Designing a nanobody against a Streptomyces NTF2 family protein

The target is a nuclear transport factor 2 (NTF2) family protein from Streptomyces, or possibly one domain of it. Its site combines largely hydrophobic helical surfaces with neighbouring strands and loops.

Target sequence: MGRNTETLQRFLALIESGAIEEALRLMDPEVVIHEAESLPYSGDFHGPEGFIRLAETVFGLATLSLSDVRLLEDGDTVISRSKAKFTARATGRVLETEVVELYTFRDARIIEIDAFYKDTHAVVEILRP

Starting nanobody: QVQLQESGGGLVQAGGSLRLSCKASGITLSRSTTTWYRQAPGKERELVALISIFGGTKTVDSVKGRFTISRDNVQNTVYLEMNNLKPEDTAVYYCNADGWLSDPNYWGQGTQVTVSS

Predicted structure:
Amino acid sequence: MGRNTETLQRFLALIESGAIEEALRLMDPEVVIHEAESLPYSGDFHGPEGFIRLAETVFGLATLSLSDVRLLEDGDTVISRSKAKFTARATGRVLETEVVELYTFRDARIIEIDAFYKDTHAVVEILRP
Amino acid sequence: QVQLQESGGGLVQAGGSLRLSCKASGITLSRSTTTWYRQAPGKERELVALISIFGGTKTVDSVKGRFTISRDNVQNTVYLEMNNLKPEDTAVYYCNADGWLSDPNYWGQGTQVTVSS
Repeated sequence: MGRNTETLQRFLALIESGAIEEALRLMDPEVVIHEAESLPYSGDFHGPEGFIRLAETVFGLATLSLSDVRLLEDGDTVISRSKAKFTARATGRVLETEVVELYTFRDARIIEIDAFYKDTHAVVEILRP
Repeated sequence: QVQLQESGGGLVQAGGSLRLSCKASGITLSRSTTTWYRQAPGKERELVALISIFGGTKTVDSVKGRFTISRDNVQNTVYLEMNNLKPEDTAVYYCNADGWLSDPNYWGQGTQVTVSS
């Protein structure tokens, strides 16, 4: 198991447990998170503050849980593939889909997160007001 | 085992105030998003207010300026302060807590709020 894979596992565990401040320490101060262009939370989010802003936006619209997380390491990148369950807060509608995220590391810290959705259209539709 | 216990509901005259409480055991609310929902008879359950892990709050327009959500991390309790109550606020109010990226979310049993004219 590579160093970057272990770091990502720790990051995800800290997030899941709600230990957010500890999770943020695993991010490089210059981290960038890329979200798909059609989403209500699309764009680039800079720094740990940007990650918090992204999280506030997503979890204001829906609950989100991940399951069946599978990790594949290639060089400085760890690829995360998971099942994702969204529940829209406004309507209670549920979407089960899949997400792939590419985590790029520098000096054992996350410097980039690039998020890809199996069905971005479905996510847009579940979050439609 | 996780439990959410709502309290503070009751009968109040229009223009009055109530403070609802959601006390949790088995889950830490400062590590969760806590949401108040309400459901009037024959209506769909609707979001009223939420407070995030980070303490950020959101309220729906119909109650903005009248309702305030807050969290006491020591008491592991989330509050909904409801002022200037109207008959249309009559509903069962439910507390819900969900974690970041985790599957289970939890519901309380609800507390009745009745606003008489």

Numbering is sequential along each chain and follows no antibody scheme. All structures, gains, losses and neutral effects here are computed estimates, not measurements. Each mutant is made from, and compared with, the best binder so far, called the reference.

Q: Binder Thr33 grazes target Arg89, while Leu101 in CDR3 rests against target Ile15, Leu64 and Leu66. Could Thr33 to Asn with Leu101 to Asp cost the binder some grip?

A: Yes, the predicted grip loosens greatly, and no reliable pose emerges. Placing a carboxylate among hydrophobic side chains is a likely cause, though Asn33 may contribute.

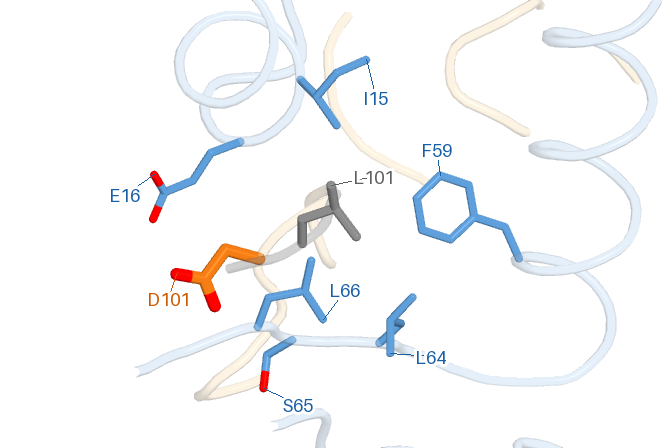
Leu101 to Asp near target Ile15, Leu64 and Leu66, with the old side chain gray, the new one orange and target residues blue. These views use one predicted model apiece and draw its polar contacts as dashes; a bond that most other predictions lack is treated as absent in the text.

Q: In CDR3, Gly99 has no stable contact, and Trp100 covers target Ile15, Ile20, Phe51, Ala55 and Phe59. How would you characterise Gly99 to Arg with Trp100 to Ala?

A: Favourable: predicted binding improves greatly, and this becomes the reference. Arg99 brushes target Glu16, Ala100 retains Ile15 and Phe59, and binder Arg31, Thr33 and Phe54 gain packing. Charge attraction or a resettled loop may help, but neither substitution is isolated.

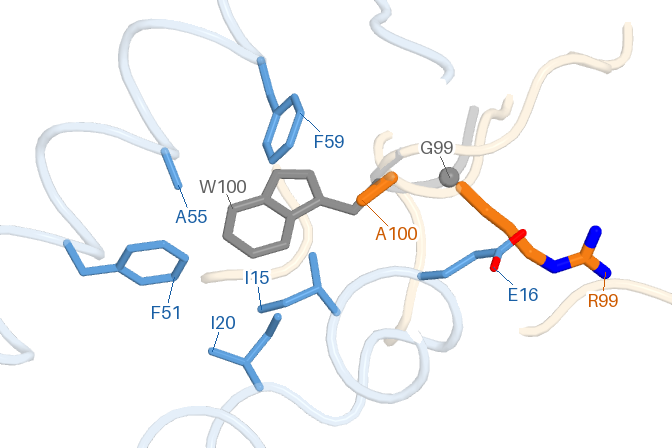
Trp100 to Ala and Gly99 to Arg, with target Ile15, Glu16 and Phe59.

Q: Binder Leu101 packs among target Ile15, Phe59, Leu64 and Leu66, and binder Asp103 forms a salt bridge with target Lys85. What verdict describes changing both to Gly?

A: Decline, predicted to be large. Gly101 keeps only a backbone hydrogen bond to target Leu64, and the salt bridge disappears. Glycine probably leaves the hydrophobic patch unfilled and the loop more flexible.

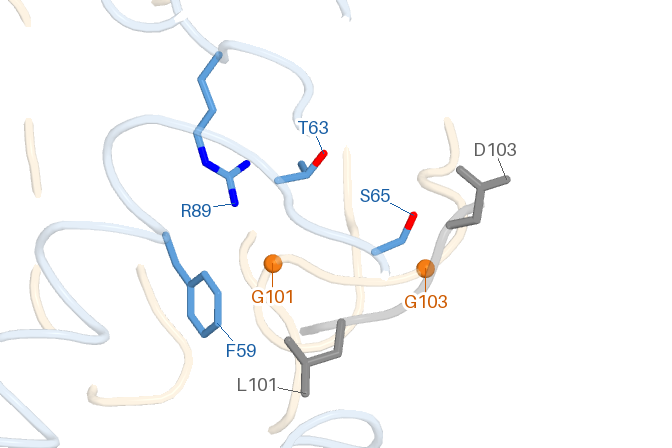
Leu101 to Gly and Asp103 to Gly near target Phe59, Thr63 and Ser65, with the old binder overlaid on the new pose.

Q: Gly56 in CDR2 skims target Glu56, and Ser102 in CDR3 leans on target Glu16. Does Gly56 to Pro with Ser102 to Gly improve binding?

A: No, predicted binding declines sharply. Pro56 packs against target Glu56, but binder Leu50 leaves target Gly60 and Leu101 loses its backbone bond to target Leu66. Both substitutions alter backbone freedom, which may displace the loops.

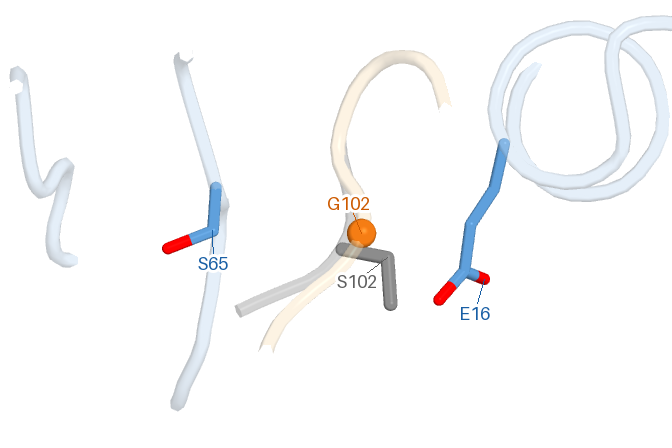
Ser102 to Gly, with target Glu16 and Ser65.

Q: Arg31 in CDR1 lies against target Ser17 and Gly18. Asp98 in CDR3 touches target Thr63 and pairs with the charge of Arg89. What is expected of Arg31 to Ser with Asp98 to Gln?

A: Binding is likely much impaired, with no dependable pose. Serine may be too short to reach the target loop, or glutamine too long for position 98.

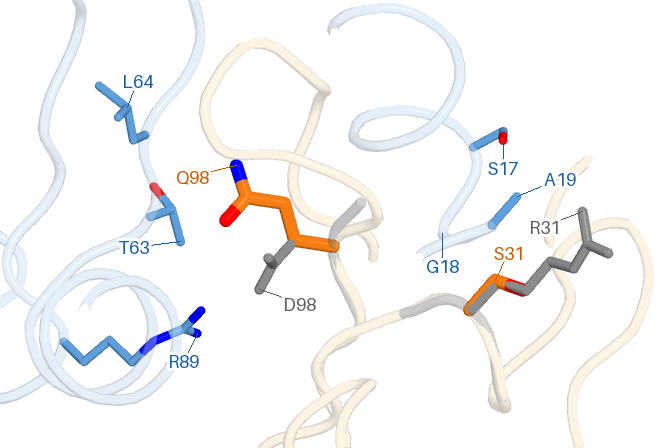
Arg31 to Ser and Asp98 to Gln, overlaid on the earlier pose near target Ser17, Gly18, Thr63 and Arg89.

Q: Binder Gly56 sits by target Glu56, and binder Leu101 pairs its backbone with target Leu64 and Leu66. Could Gly56 to Glu with Leu101 to Met cost some grip?

A: Yes, the modelled grip loosens. Met101 keeps the hydrophobic partners but loses the backbone bond to Leu66, and the new glutamate meets target Glu56. Poorer fit or charge repulsion may outweigh a new salt bridge from binder Arg31 to target Glu22.

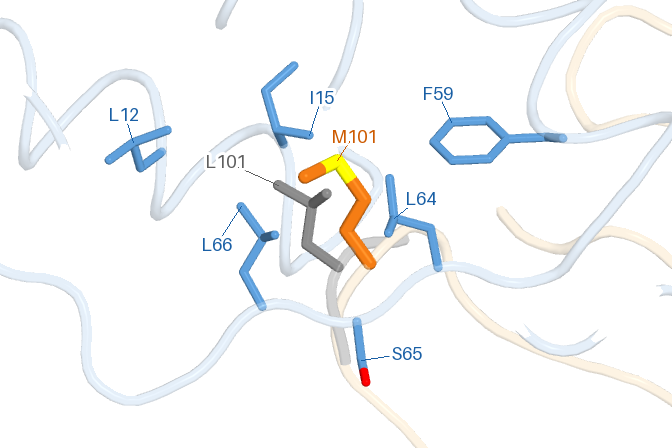
Leu101 to Met, with target Ile15, Phe59, Leu64 and Leu66.

Q: Binder Arg31 meets target Ser17 and Gly18, and Asp98 meets target Thr63 and Arg89. How would you characterise Arg31 to His with Asp98 to Gln?

A: Unfavourable: predicted binding suffers badly, and the pose is uncertain. Gln98 is again a suspect, but so is removing Arg31.

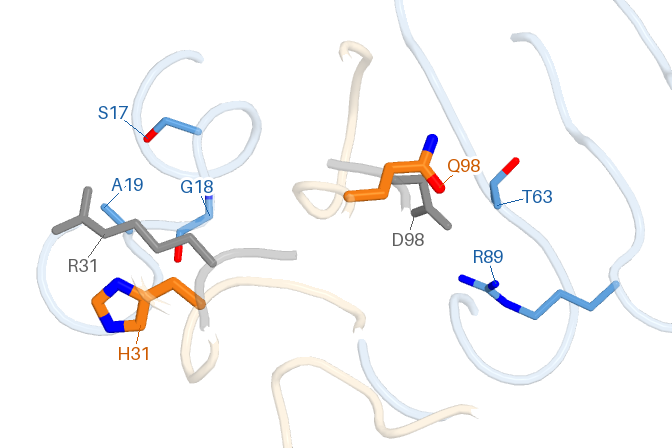
Arg31 to His and Asp98 to Gln, with target Ser17, Gly18, Thr63 and Arg89.

Q: Binder Asp98 faces target Arg89, and Ser102 touches target Glu16. What verdict describes Asp98 to Leu with Ser102 to Gly?

A: Decline, computed to be steep. No trustworthy pose shows why, though leucine plausibly suits the polar surroundings poorly.

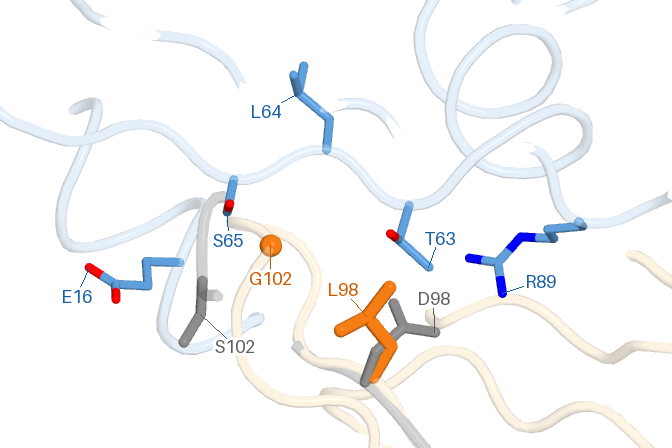
Asp98 to Leu and Ser102 to Gly, overlaid on the earlier pose near target Glu16, Thr63 and Arg89.

Q: Phe54 in CDR2 covers target Ile20, Ile52, Ala55 and Glu56, while binder Asp98 engages target Arg89. Does Phe54 to Val with Asp98 to Gln improve binding?

A: No, predicted binding falls greatly, without a convincing pose. Valine may cover the helices less well, but Gln98 confounds the comparison.

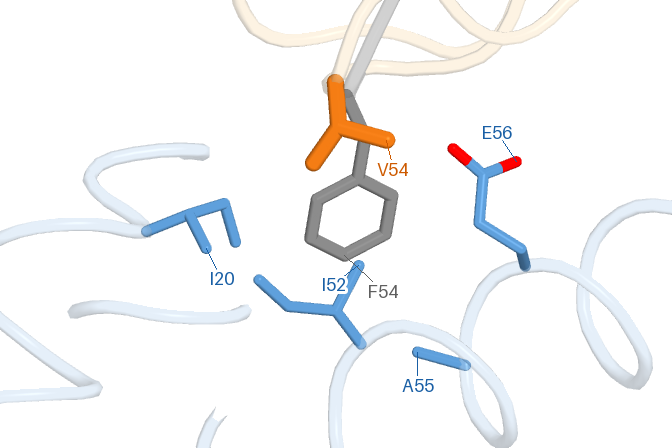
Phe54 to Val, overlaid on the earlier pose near target Ile20, Ile52, Ala55 and Glu56.

Q: Binder Ser52 hydrogen bonds to target Glu56, Ser102 touches target Glu16, and Asn105 grazes target Thr63. What is expected of Ser52 to Thr, Ser102 to Thr and Asn105 to Asp together?

A: Binding is likely comparable to the reference, which stays. The threonines preserve the serines' contacts, as their similar chemistry would suggest, while Asp105 makes no lasting contact.

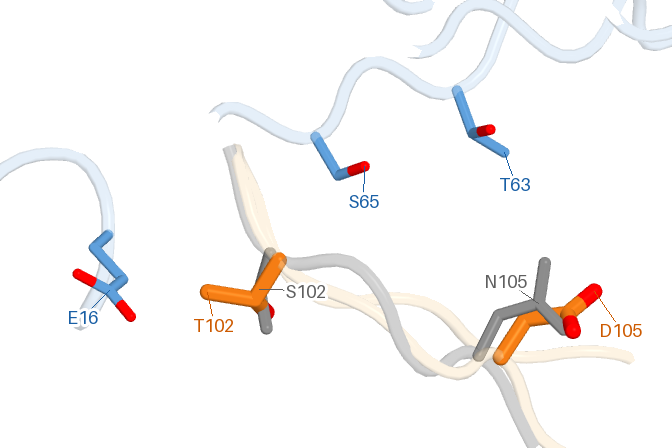
Ser102 to Thr and Asn105 to Asp, with target Glu16, Thr63 and Ser65.

Q: Binder Thr35 hydrogen bonds to target Arg89, the partner of binder Asp98. Could Thr35 to Ser with Asp98 to Ile cost some grip?

A: Yes, the predicted grip loosens severely, leaving the placement unclear. Together they may disrupt the polar setting around Arg89.

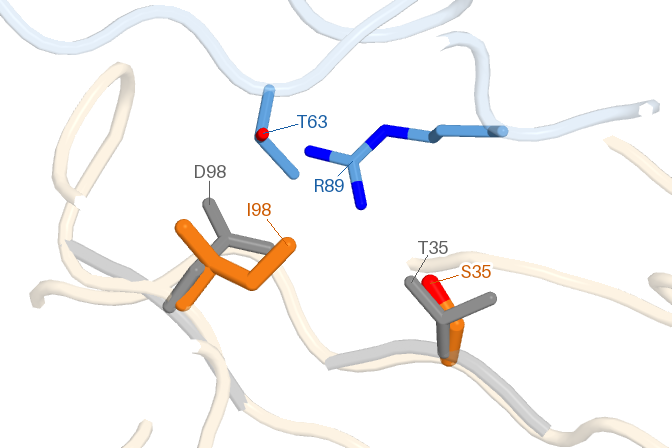
Asp98 to Ile and Thr35 to Ser, overlaid on the earlier pose near target Thr63 and Arg89.

Q: Binder Ala100 touches target Ile15 and Phe59, and Asp103 pairs with target Lys85. How would you characterise Ala100 to Lys with Asp103 to Gln?

A: Unfavourable: modelled binding suffers greatly, with no secure pose. A charge on the hydrophobic patch and removal of the salt bridge are both plausible causes.

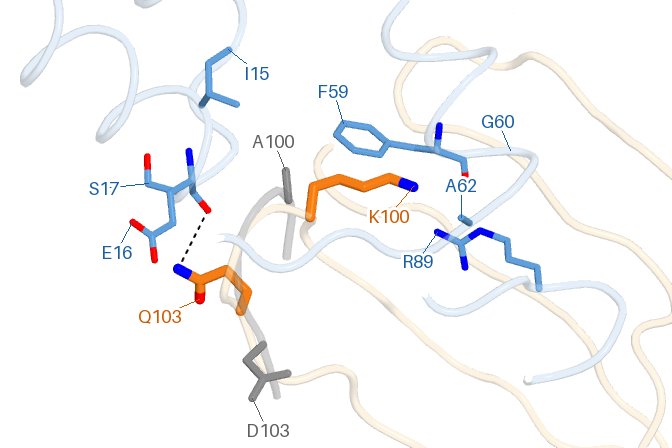
Ala100 to Lys and Asp103 to Gln, with target Ile15, Glu16 and Phe59.

Q: Binder Gly56, Asp98 and Leu101 adjoin target Glu56, Arg89 and Leu64, respectively. What verdict describes Gly56 to Phe, Asp98 to Ile and Leu101 to Tyr together?

A: Decline, predicted to be severe. The pose is unresolved, so crowding by the larger side chains is only a guess.

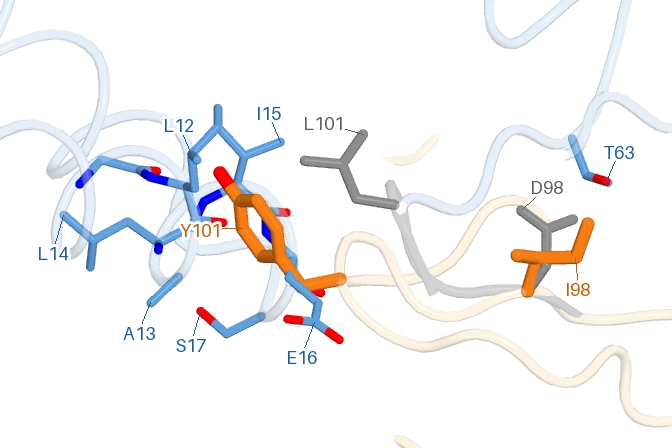
Leu101 to Tyr and Asp98 to Ile, overlaid on the earlier pose near target Leu12, Ile15 and Thr63.

Q: Binder Thr35 bonds to target Arg89, and Leu101 nestles beside target Ile15 and Phe59. Does Thr35 to Arg with Leu101 to Ser improve binding?

A: No, computed binding drops sharply, and no clear pose results. Arg35 may repel target Arg89, while serine offers little hydrophobic surface.

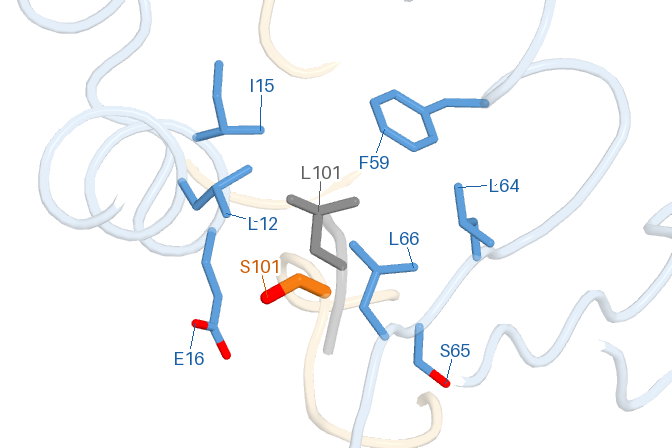
Leu101 to Ser, overlaid on the earlier pose near target Ile15, Phe59, Leu64 and Leu66.

Q: Binder Ile53 touches target Ile20, Asp98 meets target Thr63 and Arg89, and Ala100 meets target Ile15 and Phe59. What is expected of Ile53 to Val, Asp98 to Asn and Ala100 to Trp together?

A: Binding is likely improved, and this becomes the reference. Val53 keeps Ile20, and Asn98 keeps Thr63 without the salt bridge. Trp100 adds target Ile20, Ala55 and Glu56, while binder Arg99 bonds to the backbone of target Glu16. No substitution earns sole credit, but a short polar shape may matter more than charge at position 98.

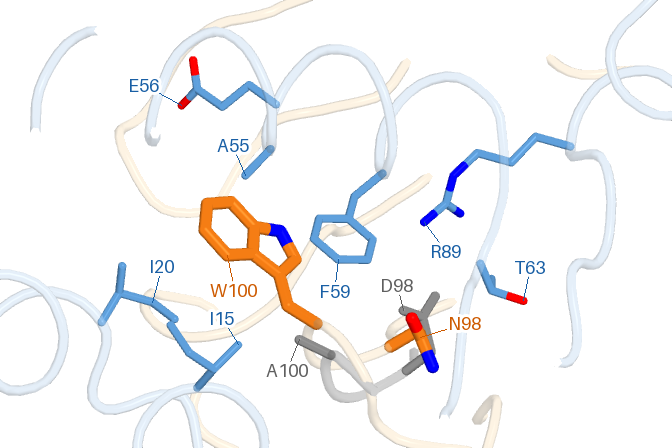
Ala100 to Trp and Asp98 to Asn, with target Ile15, Ile20, Phe59, Thr63 and Arg89.

Q: Binder Trp100 and Leu101 both lie against target Ile15 and Phe59. Could Trp100 to Val with Leu101 to Lys cost some grip?

A: Yes, the predicted grip loosens greatly, with no reliable placement. Burying lysine's charge is a likely penalty, although valine's part is unknown.

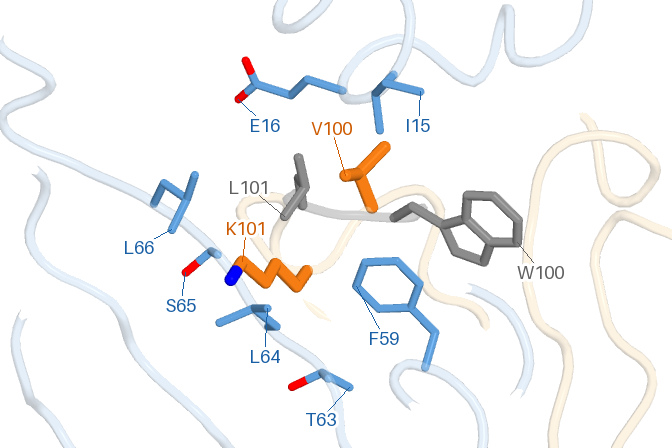
Leu101 to Lys and Trp100 to Val, overlaid on the earlier pose near target Ile15, Phe59 and Leu64.

Q: Binder Trp100 spans the target helices, including Ile15, Ile20 and Phe59, while binder Pro104 has no persistent contact. How would you characterise Trp100 to Pro with Pro104 to Ala?

A: Favourable: predicted binding improves, giving a new reference. Pro100 retains Ile15 and Phe59. Binder Leu50, Val53 and Phe54 gain target Arg89, Gly18 and Ile15, respectively, though Ser52 loses target Glu56. Relocating the proline may reshape CDR3 and let CDR2 settle closer.

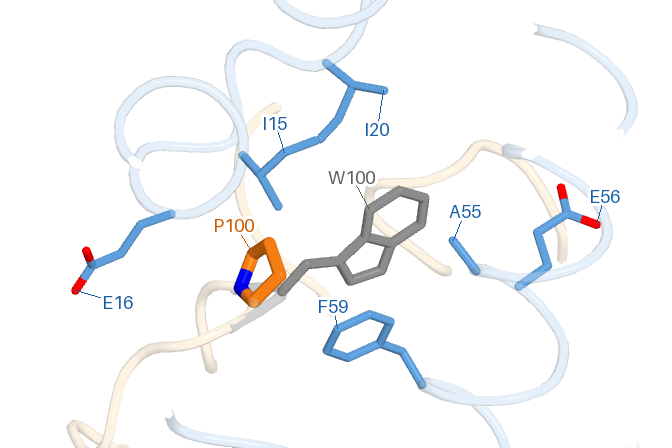
Trp100 to Pro, with target Ile15, Ile20 and Phe59.

Q: Binder Arg31 now rests on target Gly18 and Ala19, and Thr35 still bonds to target Arg89. What verdict describes Arg31 to Leu with Thr35 to Gln?

A: Decline, predicted to be large, with no dependable pose. Leucine may fit the target loop poorly, or glutamine may be too long to preserve the hydrogen bond.

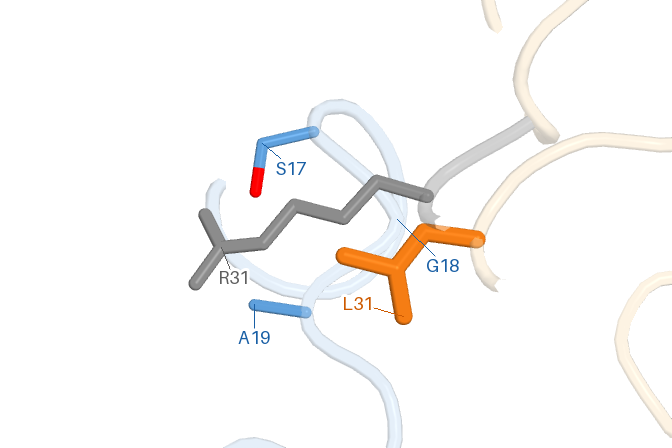
Arg31 to Leu, with target Ser17, Gly18 and Ala19.

The best design carries Ile53 to Val, Asp98 to Asn, Gly99 to Arg, Trp100 to Pro and Pro104 to Ala. It is predicted to bind far better than the start, with a confidently modelled interface.

Final sequence: QVQLQESGGGLVQAGGSLRLSCKASGITLSRSTTTWYRQAPGKERELVALISVFGGTKTVDSVKGRFTISRDNVQNTVYLEMNNLKPEDTAVYYCNANRPLSDANYWGQGTQVTVSS

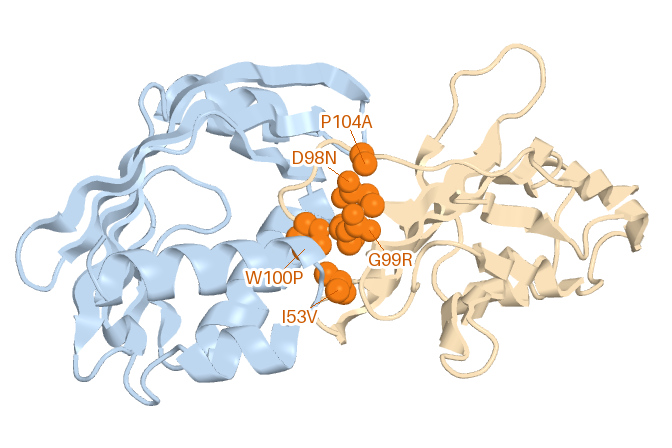
The final complex, with the target pale blue, the binder pale orange and side chains that differ from the start as orange spheres.

The predictions favour a hydrophobic centre. Binder Leu101 fits against target Ile15, Phe59, Leu64 and Leu66 while its backbone pairs with the strand, and binder Val53 and Phe54 cover the surface around target Ile20. Binder position 100 accommodates Ala, Trp or Pro, so bulk there seems optional.

Around this centre, they favour polar partners: binder Thr35 for target Arg89, Lys58 for the backbone of target Gly60, Arg99 for target Glu16, and Asp103 for target Lys85. They also favour keeping binder Arg31, with Asn or Asp at 98 and Ser or Thr at 102. They disfavour replacing Leu101, placing Lys at 100, putting Gln or hydrophobic residues at 98, and introducing glycine at 101 to 103. Because every mutant combines substitutions, these preferences remain inferences.